The surface that this binder covers is built from helices and a short loop between them. At its centre is an oily patch of leucine and methionine side chains, and around that patch lie charged lysines and glutamates. It belongs to the J domain of DjlA, a co-chaperone from Aliivibrio fischeri. The binder is a nanobody, which reaches its target mainly through three loops, CDR1, CDR2 and CDR3. Every structure and every outcome described here was computed, not measured. Residues are numbered sequentially along each chain.

Target, DjlA J domain: DAYNLLGISEDADPKTIKRAHRKLMNEHHPDKLVAKGLPPEMMNMAKEKAQEIQAAYDLIKKEKGIK

Starting binder: DVQLVESGGGLVQAGGSLRLSCAASGFTFSYDAMYWGRQAPGKGREWVSGISLKGNRTAYASSVKGRFTISRDNAKNTLYLQMNNLKPEDTALYYCVKIADAGEYSNPNYENGFYWGQGTQVTVSS

Here is the predicted structure of the unmutated complex.
Amino acid sequence: DAYNLLGISEDADPKTIKRAHRKLMNEHHPDKLVAKGLPPEMMNMAKEKAQEIQAAYDLIKKEKGIK
Amino acid sequence: DVQLVESGGGLVQAGGSLRLSCAASGFTFSYDAMYWGRQAPGKGREWVSGISLKGNRTAYASSVKGRFTISRDNAKNTLYLQMNNLKPEDTALYYCVKIADAGEYSNPNYENGFYWGQGTQVTVSS
């Protein structure tokens, strides 16, 4: 589920949720991965994960009323 | 703890085939893209292949395209690499690789944002 994908508890406070999202997006962002040596032809695989991270965050924000 | 355990390596003559497996645990396998990398003796690590989290997109280094096929079985938490028409230049230690997630940076297999498995040796004789 969305909380498991972000690696946080369902009881996490908004600060913890935002921090998890920011950290995961930084780790999975295509531009960061290229800088760390992932070949461009392999970036499409990483883009799918980044999209899932963002979708999970958006769902949790709506569910918890976070702006 | 994240674990990536490769198997299926061995000694094979040129033109032969091997199938590598990677057993994954300690994370939700189906949420991660997976990759194979390799390191030939005396050389740096190179990327071999990648596969999307659903398995519907794949990519290959030009040196292996048409000969290697990456696949995954999310129900078994297992990543595969089918290697056909092997050449001596394919001799290397082969690694299962994932993007490192938050919370596991003290793992000795963490390197520059990627988590590399233990490796399985493939040796192709001429």

In the starting model, the binder's Tyr35 (CDR1), Trp47 (framework) and Phe114 (CDR3) pack around the target's Leu38, with Met42 and Met45 close by. CDR2 lies near the target's Glu48, and CDR3 runs past its Lys23, Glu27, His28 and Lys36. Each mutant below is compared with the best design so far, which at first is this starting binder.

## Mutant 1: Y31W, A102E

Set against the best design so far, the mutant with Y31W and A102E is predicted to be better, and it becomes the new best. In CDR1, Tyr31 packs on the target's Leu5 and bonds to the backbone of Asp1; Trp31 loses both but keeps its own backbone hydrogen bond to Lys49. In CDR3, Ala102 only packs on Lys23, while Glu102 adds a salt bridge to it. That pairing of opposite charges probably helps, though the two edits are not separated.

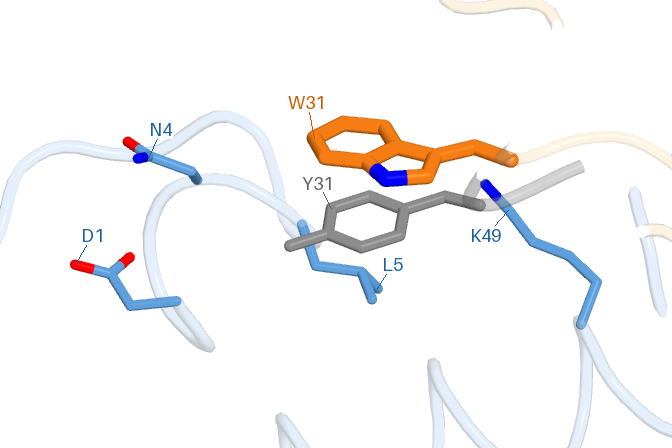
Y31W in CDR1, with the old side chain in gray, the new one in orange and the target's Asp1, Asn4, Leu5 and Lys49 in blue. Throughout, dashed lines are the polar contacts of just the one model drawn; a bond that most other predictions lack is treated as absent in the text.

## Mutant 2: Y35N, G50D

Computationally, the binder carrying Y35N and G50D binds far less favorably than the best design so far, which stays in place. Tyr35 packs on the target's Leu38, Met42 and Met45, and Gly50 in CDR2 lies lightly against the two methionines. The mutant's placement is too uncertain for new contacts to be read. Both edits put polar or charged groups beside oily side chains, a likely mismatch.

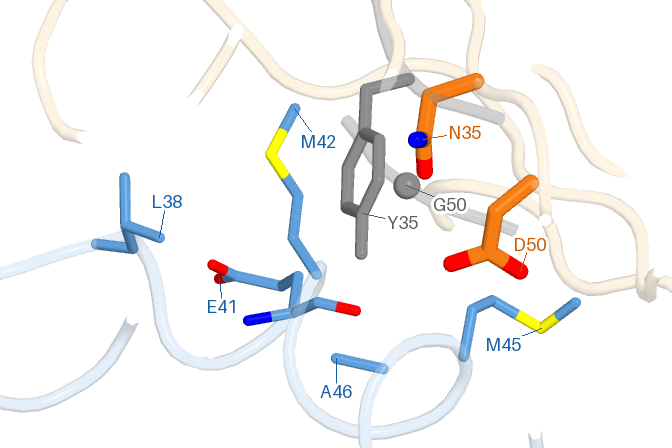
Y35N and G50D beside the target's Leu38, Met42 and Met45.

## Mutant 3: W31Q, S52I, G113N

Grafting W31Q, S52I and G113N onto the best design so far is predicted to loosen its grip severely, so none is kept. Trp31 holds Lys49 through its backbone, Ser52 (CDR2) lightly meets Met45 and Glu48, and Gly113 (CDR3) grazes Lys36. No reliable pose emerges for the mutant. These modest contacts don't explain so large a loss, and the three edits can't be told apart.

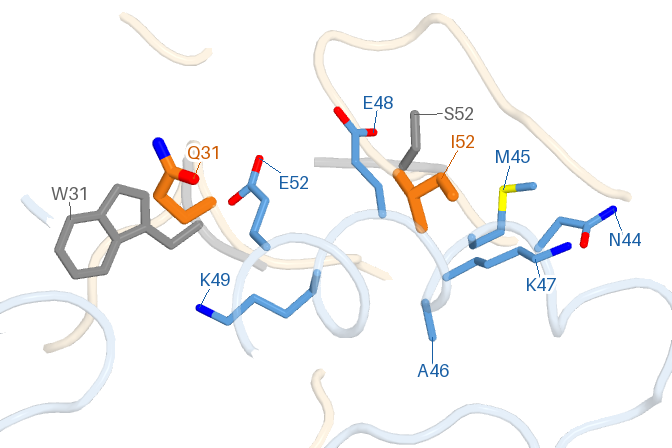
W31Q and S52I laid onto the earlier design's pose, near the target's Met45, Glu48 and Lys49.

## Mutant 4: L53Y, A59S

In terms of predicted binding, L53Y with A59S is a long step backward from the best design so far, which is unchanged. Both positions are in CDR2. Leu53 packs on the target's Glu48 and Lys49, and Ala59 on Met42. The model finds no dependable placement for Tyr53 or Ser59. The larger tyrosine may not fit where leucine does, but A59S could share the blame.

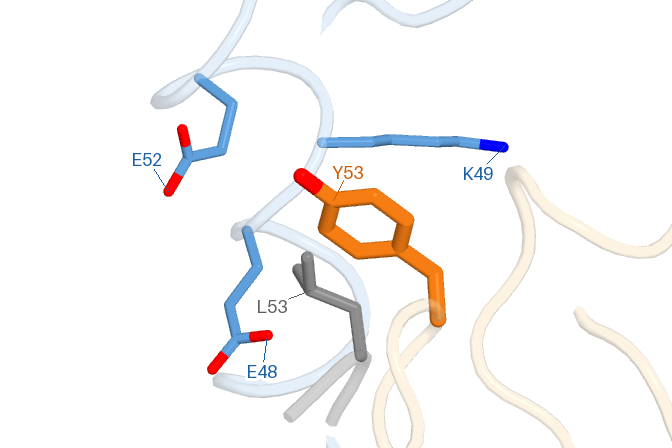
L53Y in CDR2, with the target's Glu48, Lys49 and Glu52.

## Mutant 5: Y35L, Y105H, F114D

The short version for Y35L, Y105H and F114D: likely much worse binding, and the best design so far stands. Tyr35 and Phe114 both pack on Leu38, Tyr35 reaching Met42 and Met45 as well, and Phe114 reaching Leu33 and Lys36. Tyr105, in CDR3, hydrogen-bonds to Glu27. The mutant's pose can't be trusted, so its contacts are unknown. A charged aspartate in place of Phe114 is a poor match for leucines, which may be part of the reason.

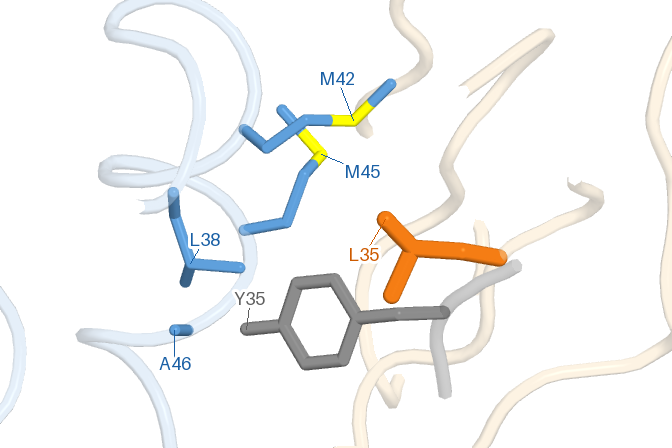
Y35L in CDR1, facing the target's Leu38, Met42, Met45 and Ala46.

## Mutant 6: D32H, G50A

Set against the best design so far, the mutant with D32H and G50A is predicted to be worse, and it is not carried forward. Asp32 (CDR1) lightly touches His28 and Lys49; His32 touches only His28. Ala50 now packs on Met42, yet the whole pose shifts. Trp31 packs on Leu24, His28 and Lys49 but gives up its backbone hydrogen bond, while Tyr35 loses Met45 and Ile99 loses His28. The extra methyl group at 50 may cost more in fit than it gains in contact.

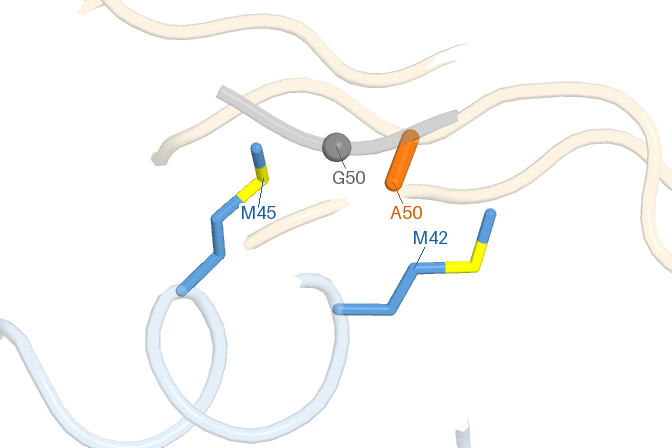
G50A in CDR2, beside the target's Met42 and Met45.

## Mutant 7: Y35F, D101H, F114L

Computationally, the binder carrying Y35F, D101H and F114L binds far less favorably than the best design so far, which remains the reference. Phe35 packs only on Met42, where Tyr35 also held Leu38 and Met45. His101, in CDR3, leaves behind the negative charge that Asp101 holds near Glu27, and packs on His28. Leu114 makes no steady contact, and Trp47 loses its hydrogen bond to the backbone of Gly37. New salt bridges from Lys54 to Glu52 and Arg57 to Glu48 don't make up for this. Leucine, smaller than phenylalanine and without its ring, probably fills the space at 114 poorly.

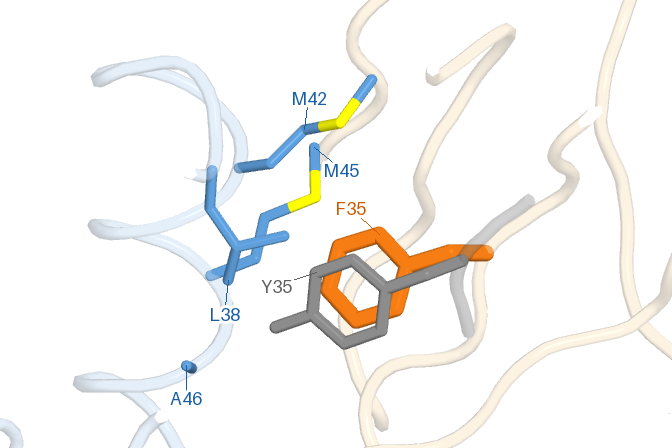
Y35F in CDR1, with the target's Leu38, Met42, Met45 and Ala46.

## Mutant 8: W31N, N112D, F114L

Grafting W31N, N112D and F114L onto the best design so far is predicted to loosen its grip greatly, and the design stays as it was. Asn31 keeps the backbone bond to Lys49 and packs on Leu5. Asn112 (CDR3) bonds through its side chain to the backbone of Lys36; Asp112 still packs there, but bonds only through its own backbone. Leu114 merely grazes Ala35 and Lys36, where Phe114 packed on Leu33, Lys36 and Leu38. That lost oily contact is a plausible cause, shared with the other edits.

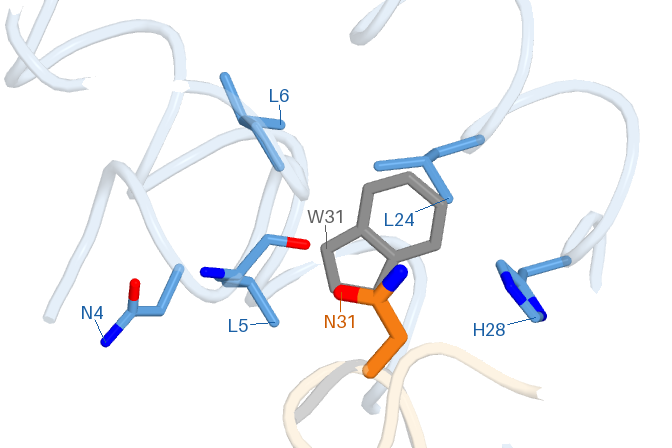
W31N, with the old binder laid onto the new pose, near the target's Asn4, Leu5 and His28.

## Mutant 9: S52D, L53V, D101Y

In terms of predicted binding, S52D, L53V and D101Y together fall far behind the best design so far, which is kept. Ser52 lies lightly against Met45 and Glu48, Leu53 packs on Glu48 and Lys49, and Asp101 sits near Glu27, a residue of the same charge. The mutant has no well-defined pose. Asp52 would bring a negative charge close to Glu48, a likely source of repulsion.

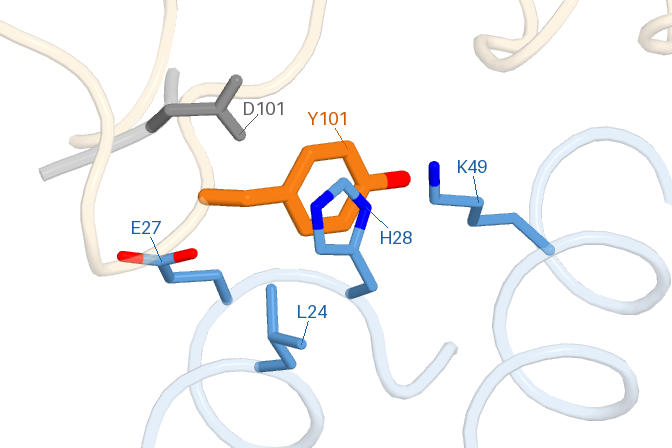
D101Y laid onto the earlier design's pose, near the target's Glu27 and His28.

## Mutant 10: Y35H, D101E

The short version for Y35H and D101E: likely much worse binding, with the best design so far unchanged. Tyr35 packs on Leu38, Met42 and Met45, and Asp101 lies near Glu27. The model can't place the mutant with confidence. Histidine is smaller and more polar than tyrosine, so it probably suits the oily patch less well, while D101E keeps the negative charge facing Glu27.

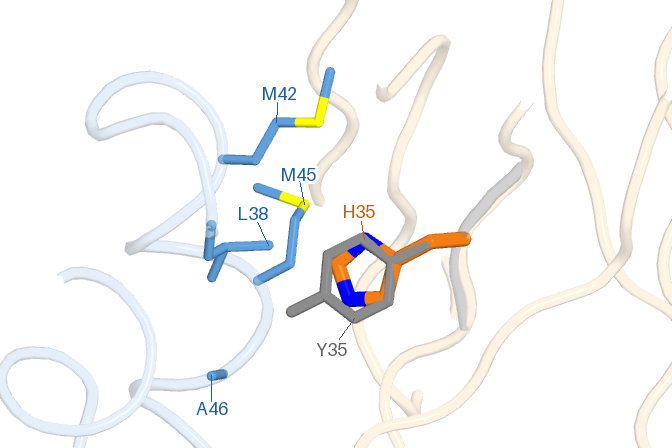
Y35H laid onto the earlier design's pose, with the target's Leu38, Met42, Met45 and Ala46.

## Mutant 11: S52R, D101G

Set against the best design so far, the mutant with S52R and D101G is predicted to be far worse and is set aside. Arg52 might be expected to pair with Glu48, which Ser52 touches lightly, and Gly101 removes the like charge near Glu27. Neither hope can be checked, because the mutant's pose is unreliable. The known contacts leave the result unexplained; arginine's bulk at 52 is one possibility.

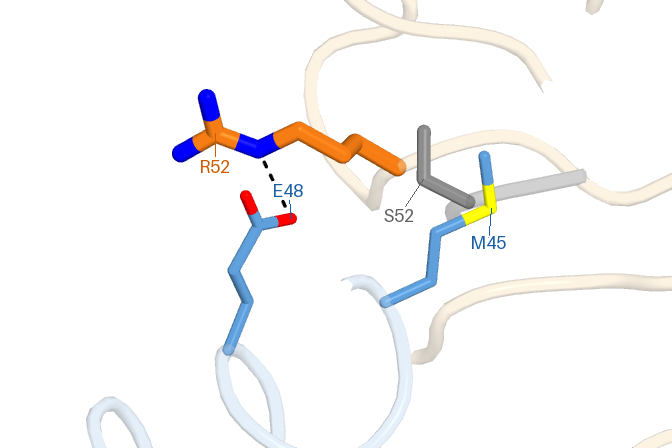
S52R in CDR2, with the target's Met45 and Glu48.

## Mutant 12: I99H, E102Y

Computationally, the binder carrying I99H and E102Y binds far less favorably than the best design so far, which holds its place. In CDR3, His99 still packs on His28 and Leu33 and even adds a hydrogen bond to His28. Tyr102 packs on Lys23 and Leu24 but loses the salt bridge to Lys23 and the backbone bond to Glu27. Hydrogen bonds from Tyr105 to Glu27 and from Asn112 to Lys36 also vanish. Losing the charge pairing with Lys23 probably contributes.

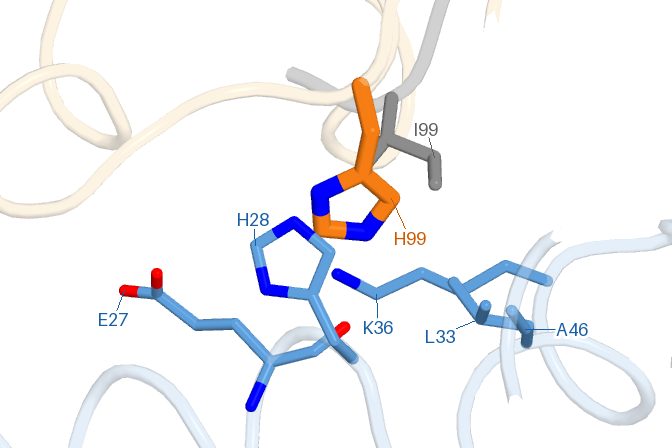
I99H in CDR3, near the target's Glu27, His28, Leu33 and Lys36.

## Mutant 13: R57S, D101S, E111V

Grafting R57S, D101S and E111V onto the best design so far is predicted to improve its grip, and all three are carried forward. Ser57 (CDR2) packs on Met45, as Arg57 did. Ser101 only grazes Glu27, and position 111 in CDR3 has no steady contact before or after. Removing a negative charge from beside Glu27 is the likeliest gain, though the edits were never tried apart.

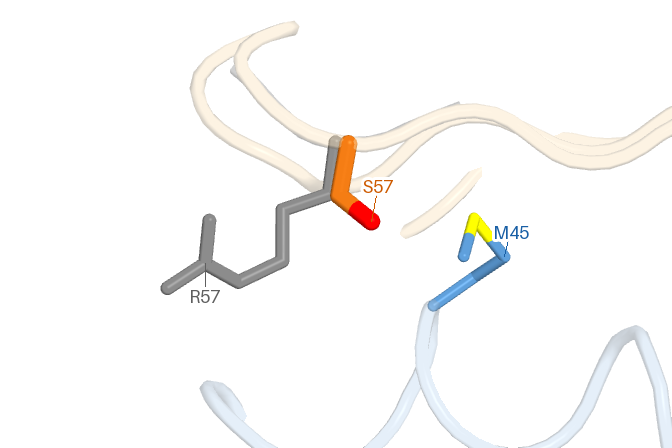
R57S in CDR2, beside the target's Met45.

## Mutant 14: D32I, Y105L, F114Y

In terms of predicted binding, D32I, Y105L and F114Y are a step backward from the best design so far, so it stays. Ile32 loses the light touches on His28 and Lys49. Leu105 packs on Asp31 in place of Tyr105's packing and hydrogen bond with Glu27. Tyr114 bonds to the backbone of Val34 and packs there, but leaves Leu33, Lys36 and Leu38. Leucine can't make a side-chain hydrogen bond to Glu27, which may account for some of the loss.

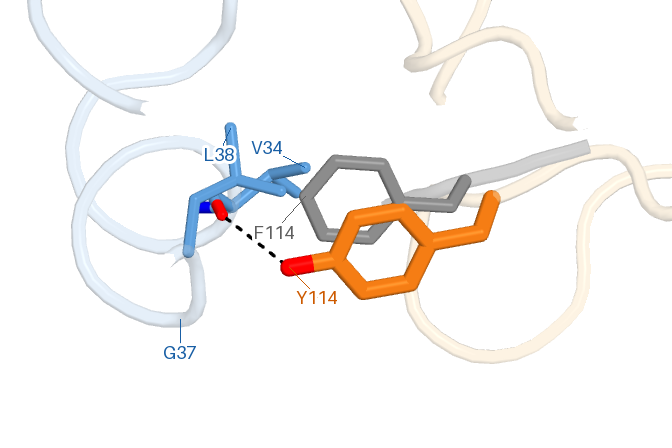
F114Y, with the old binder laid onto the new pose, near the target's Val34, Gly37 and Leu38.

## Mutant 15: G50A, Y105R, F114Y

The short version for G50A, Y105R and F114Y: likely much worse binding, and no edit is kept. Ala50 packs on Met42. Arg105 finds no steady partner, despite a charge opposite to that of Glu27. Tyr114 keeps Leu33 and Lys36 and bonds to the backbone of Leu33, but loses Leu38. Elsewhere, Lys54 in CDR2 drops its salt bridge to Glu48, and Glu102 ends up near Glu27, where like charges probably repel.

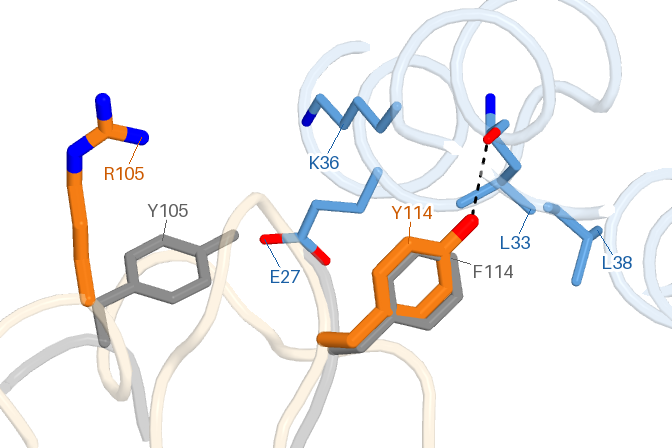
F114Y and Y105R in CDR3, with the target's Glu27, Leu33, Lys36 and Leu38.

## Mutant 16: W31Y, E102P, Y105R

Set against the best design so far, the mutant with W31Y, E102P and Y105R is predicted to be far worse, and the design is unchanged. Tyr31 packs on Asn4 and Leu5 and keeps the backbone bond to Lys49, so little is lost there. Pro102 packs on Lys23 and Glu27 without the salt bridge. Arg105 leaves Glu27 and lies near Lys36, which is also positive. Changed charges in CDR3 are the likelier trouble.

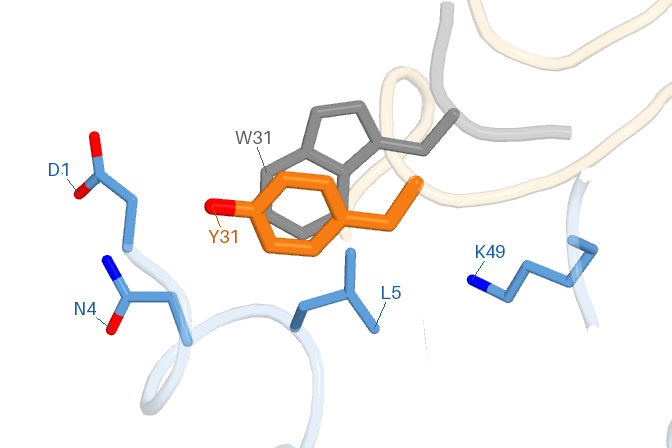
W31Y in CDR1, with the target's Asp1, Asn4, Leu5 and Lys49.

## Mutant 17: D32Y, Y35F, A100G

Computationally, the binder carrying D32Y, Y35F and A100G binds more favorably than the best design so far and replaces it. Tyr32 packs on His28, which Asp32 barely met. Phe35 keeps all of Tyr35's packing on Leu38, Met42 and Met45, and Gly100 (CDR3) grazes Glu27 as Ala100 did. Trp31 gives up its backbone bond to Lys49. The new aromatic contact at 32 probably helps, but the edits came together.

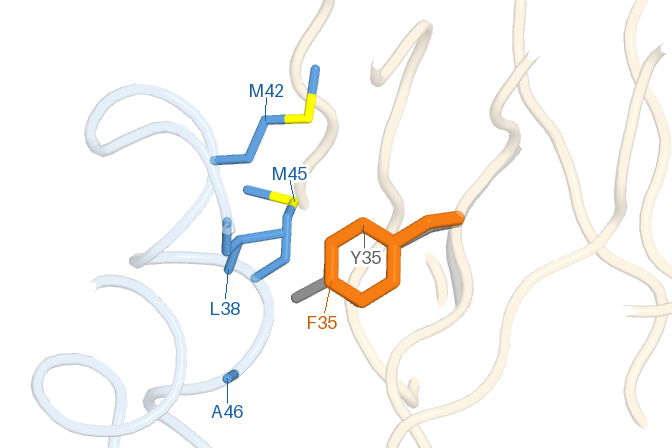
Y35F in CDR1, against the target's Leu38, Met42, Met45 and Ala46.

## Mutant 18: A33Y, F35I, G50F

Grafting A33Y, F35I and G50F onto the best design so far is predicted to loosen its grip drastically, and it stays as it was. Ala33 (CDR1) packs on Met45, Phe35 on Leu38, Met42 and Met45, and Gly50 skims the methionines. No trustworthy pose is found for the mutant. Two large rings where small residues sat probably crowd the interface.

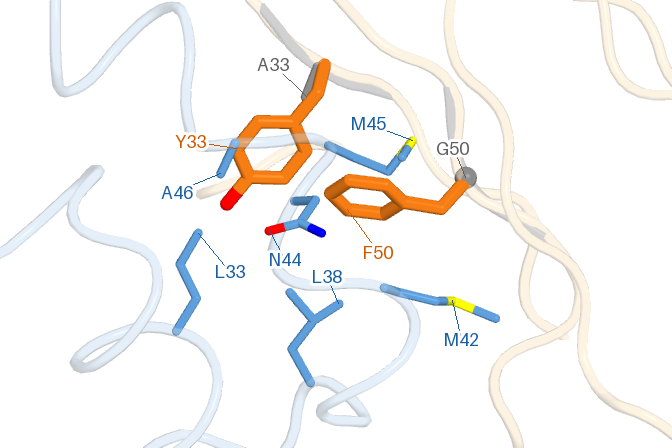
A33Y and G50F laid onto the earlier design's pose, near the target's Leu38, Met42 and Met45.

## Mutant 19: A33V, L53P, G113L

In terms of predicted binding, A33V, L53P and G113L are a large step backward from the best design so far, which is retained. Val33 still packs on Met45, and Leu113 grazes Lys36 as Gly113 did. Pro53 keeps Lys49 but loses Glu48, and neighbouring Lys54 loses its salt bridge to Glu48. Ser101 gains a hydrogen bond to Glu27. The lost charge pairing at Glu48 is a reasonable suspect.

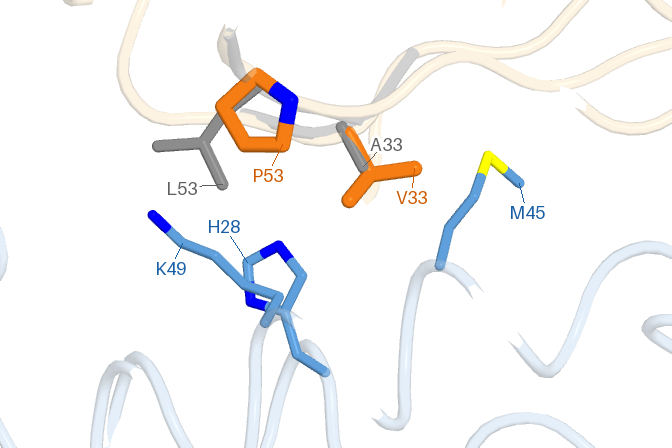
L53P and A33V, with the old binder laid onto the new pose, near the target's His28, Met45 and Lys49.

## The final design

The best design overall is the one from mutant 17, which also carries the edits of mutants 1 and 13. It is predicted to bind far better than the starting binder, and its modelled interface is confident.

Final binder: DVQLVESGGGLVQAGGSLRLSCAASGFTFSWYAMFWGRQAPGKGREWVSGISLKGNSTAYASSVKGRFTISRDNAKNTLYLQMNNLKPEDTALYYCVKIGSEGEYSNPNYVNGFYWGQGTQVTVSS

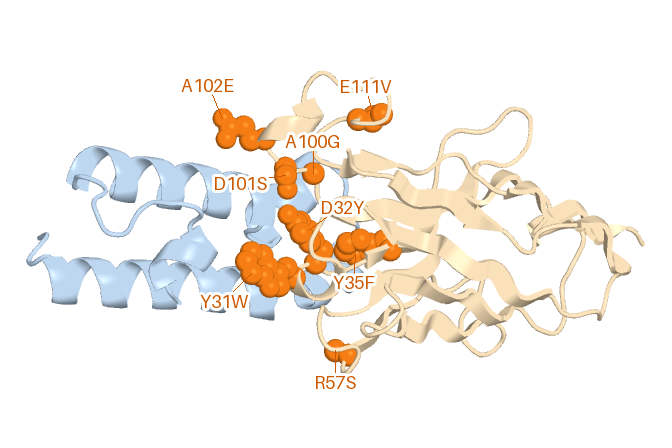
The whole final complex, with the target in pale blue, the binder in pale orange and the side chains that differ from the start as orange spheres.

## What this target wants from a binder

The predictions favor an aromatic core over the target's Leu38, Met42 and Met45. Position 35 wants a large ring: phenylalanine serves in the final design, while asparagine, leucine, histidine and isoleucine appear only in mutants that fare far worse. Phe35 itself also appears in one losing mutant, so it's no guarantee. Phenylalanine is best kept at 114, where aspartate, leucine and tyrosine all came with losses. Trp47, never edited, completes this core.

Around it, small residues seem to matter. Glycine at 50 and alanine at 33 outlast every replacement tried, and Ser52 and Leu53 are also best left alone. At 32, tyrosine against His28 looks better than histidine or isoleucine.

Charge needs matching to place. Glutamate at 102 suits Lys23, and Lys54 suits Glu48. Near Glu27, the predictions favor Tyr105 with its hydrogen bond, and an uncharged serine at 101 rather than an acid; even so, other uncharged residues at 101 came in losing mutants. Asn112 is worth keeping for its bond to the backbone of Lys36.

What to avoid is polar or charged groups facing the oily patch, bulk at the small positions, and like charges beside Glu27 or Lys36. Every mutant combined at least two edits, so these lessons are inferences about positions, not proven effects of single changes.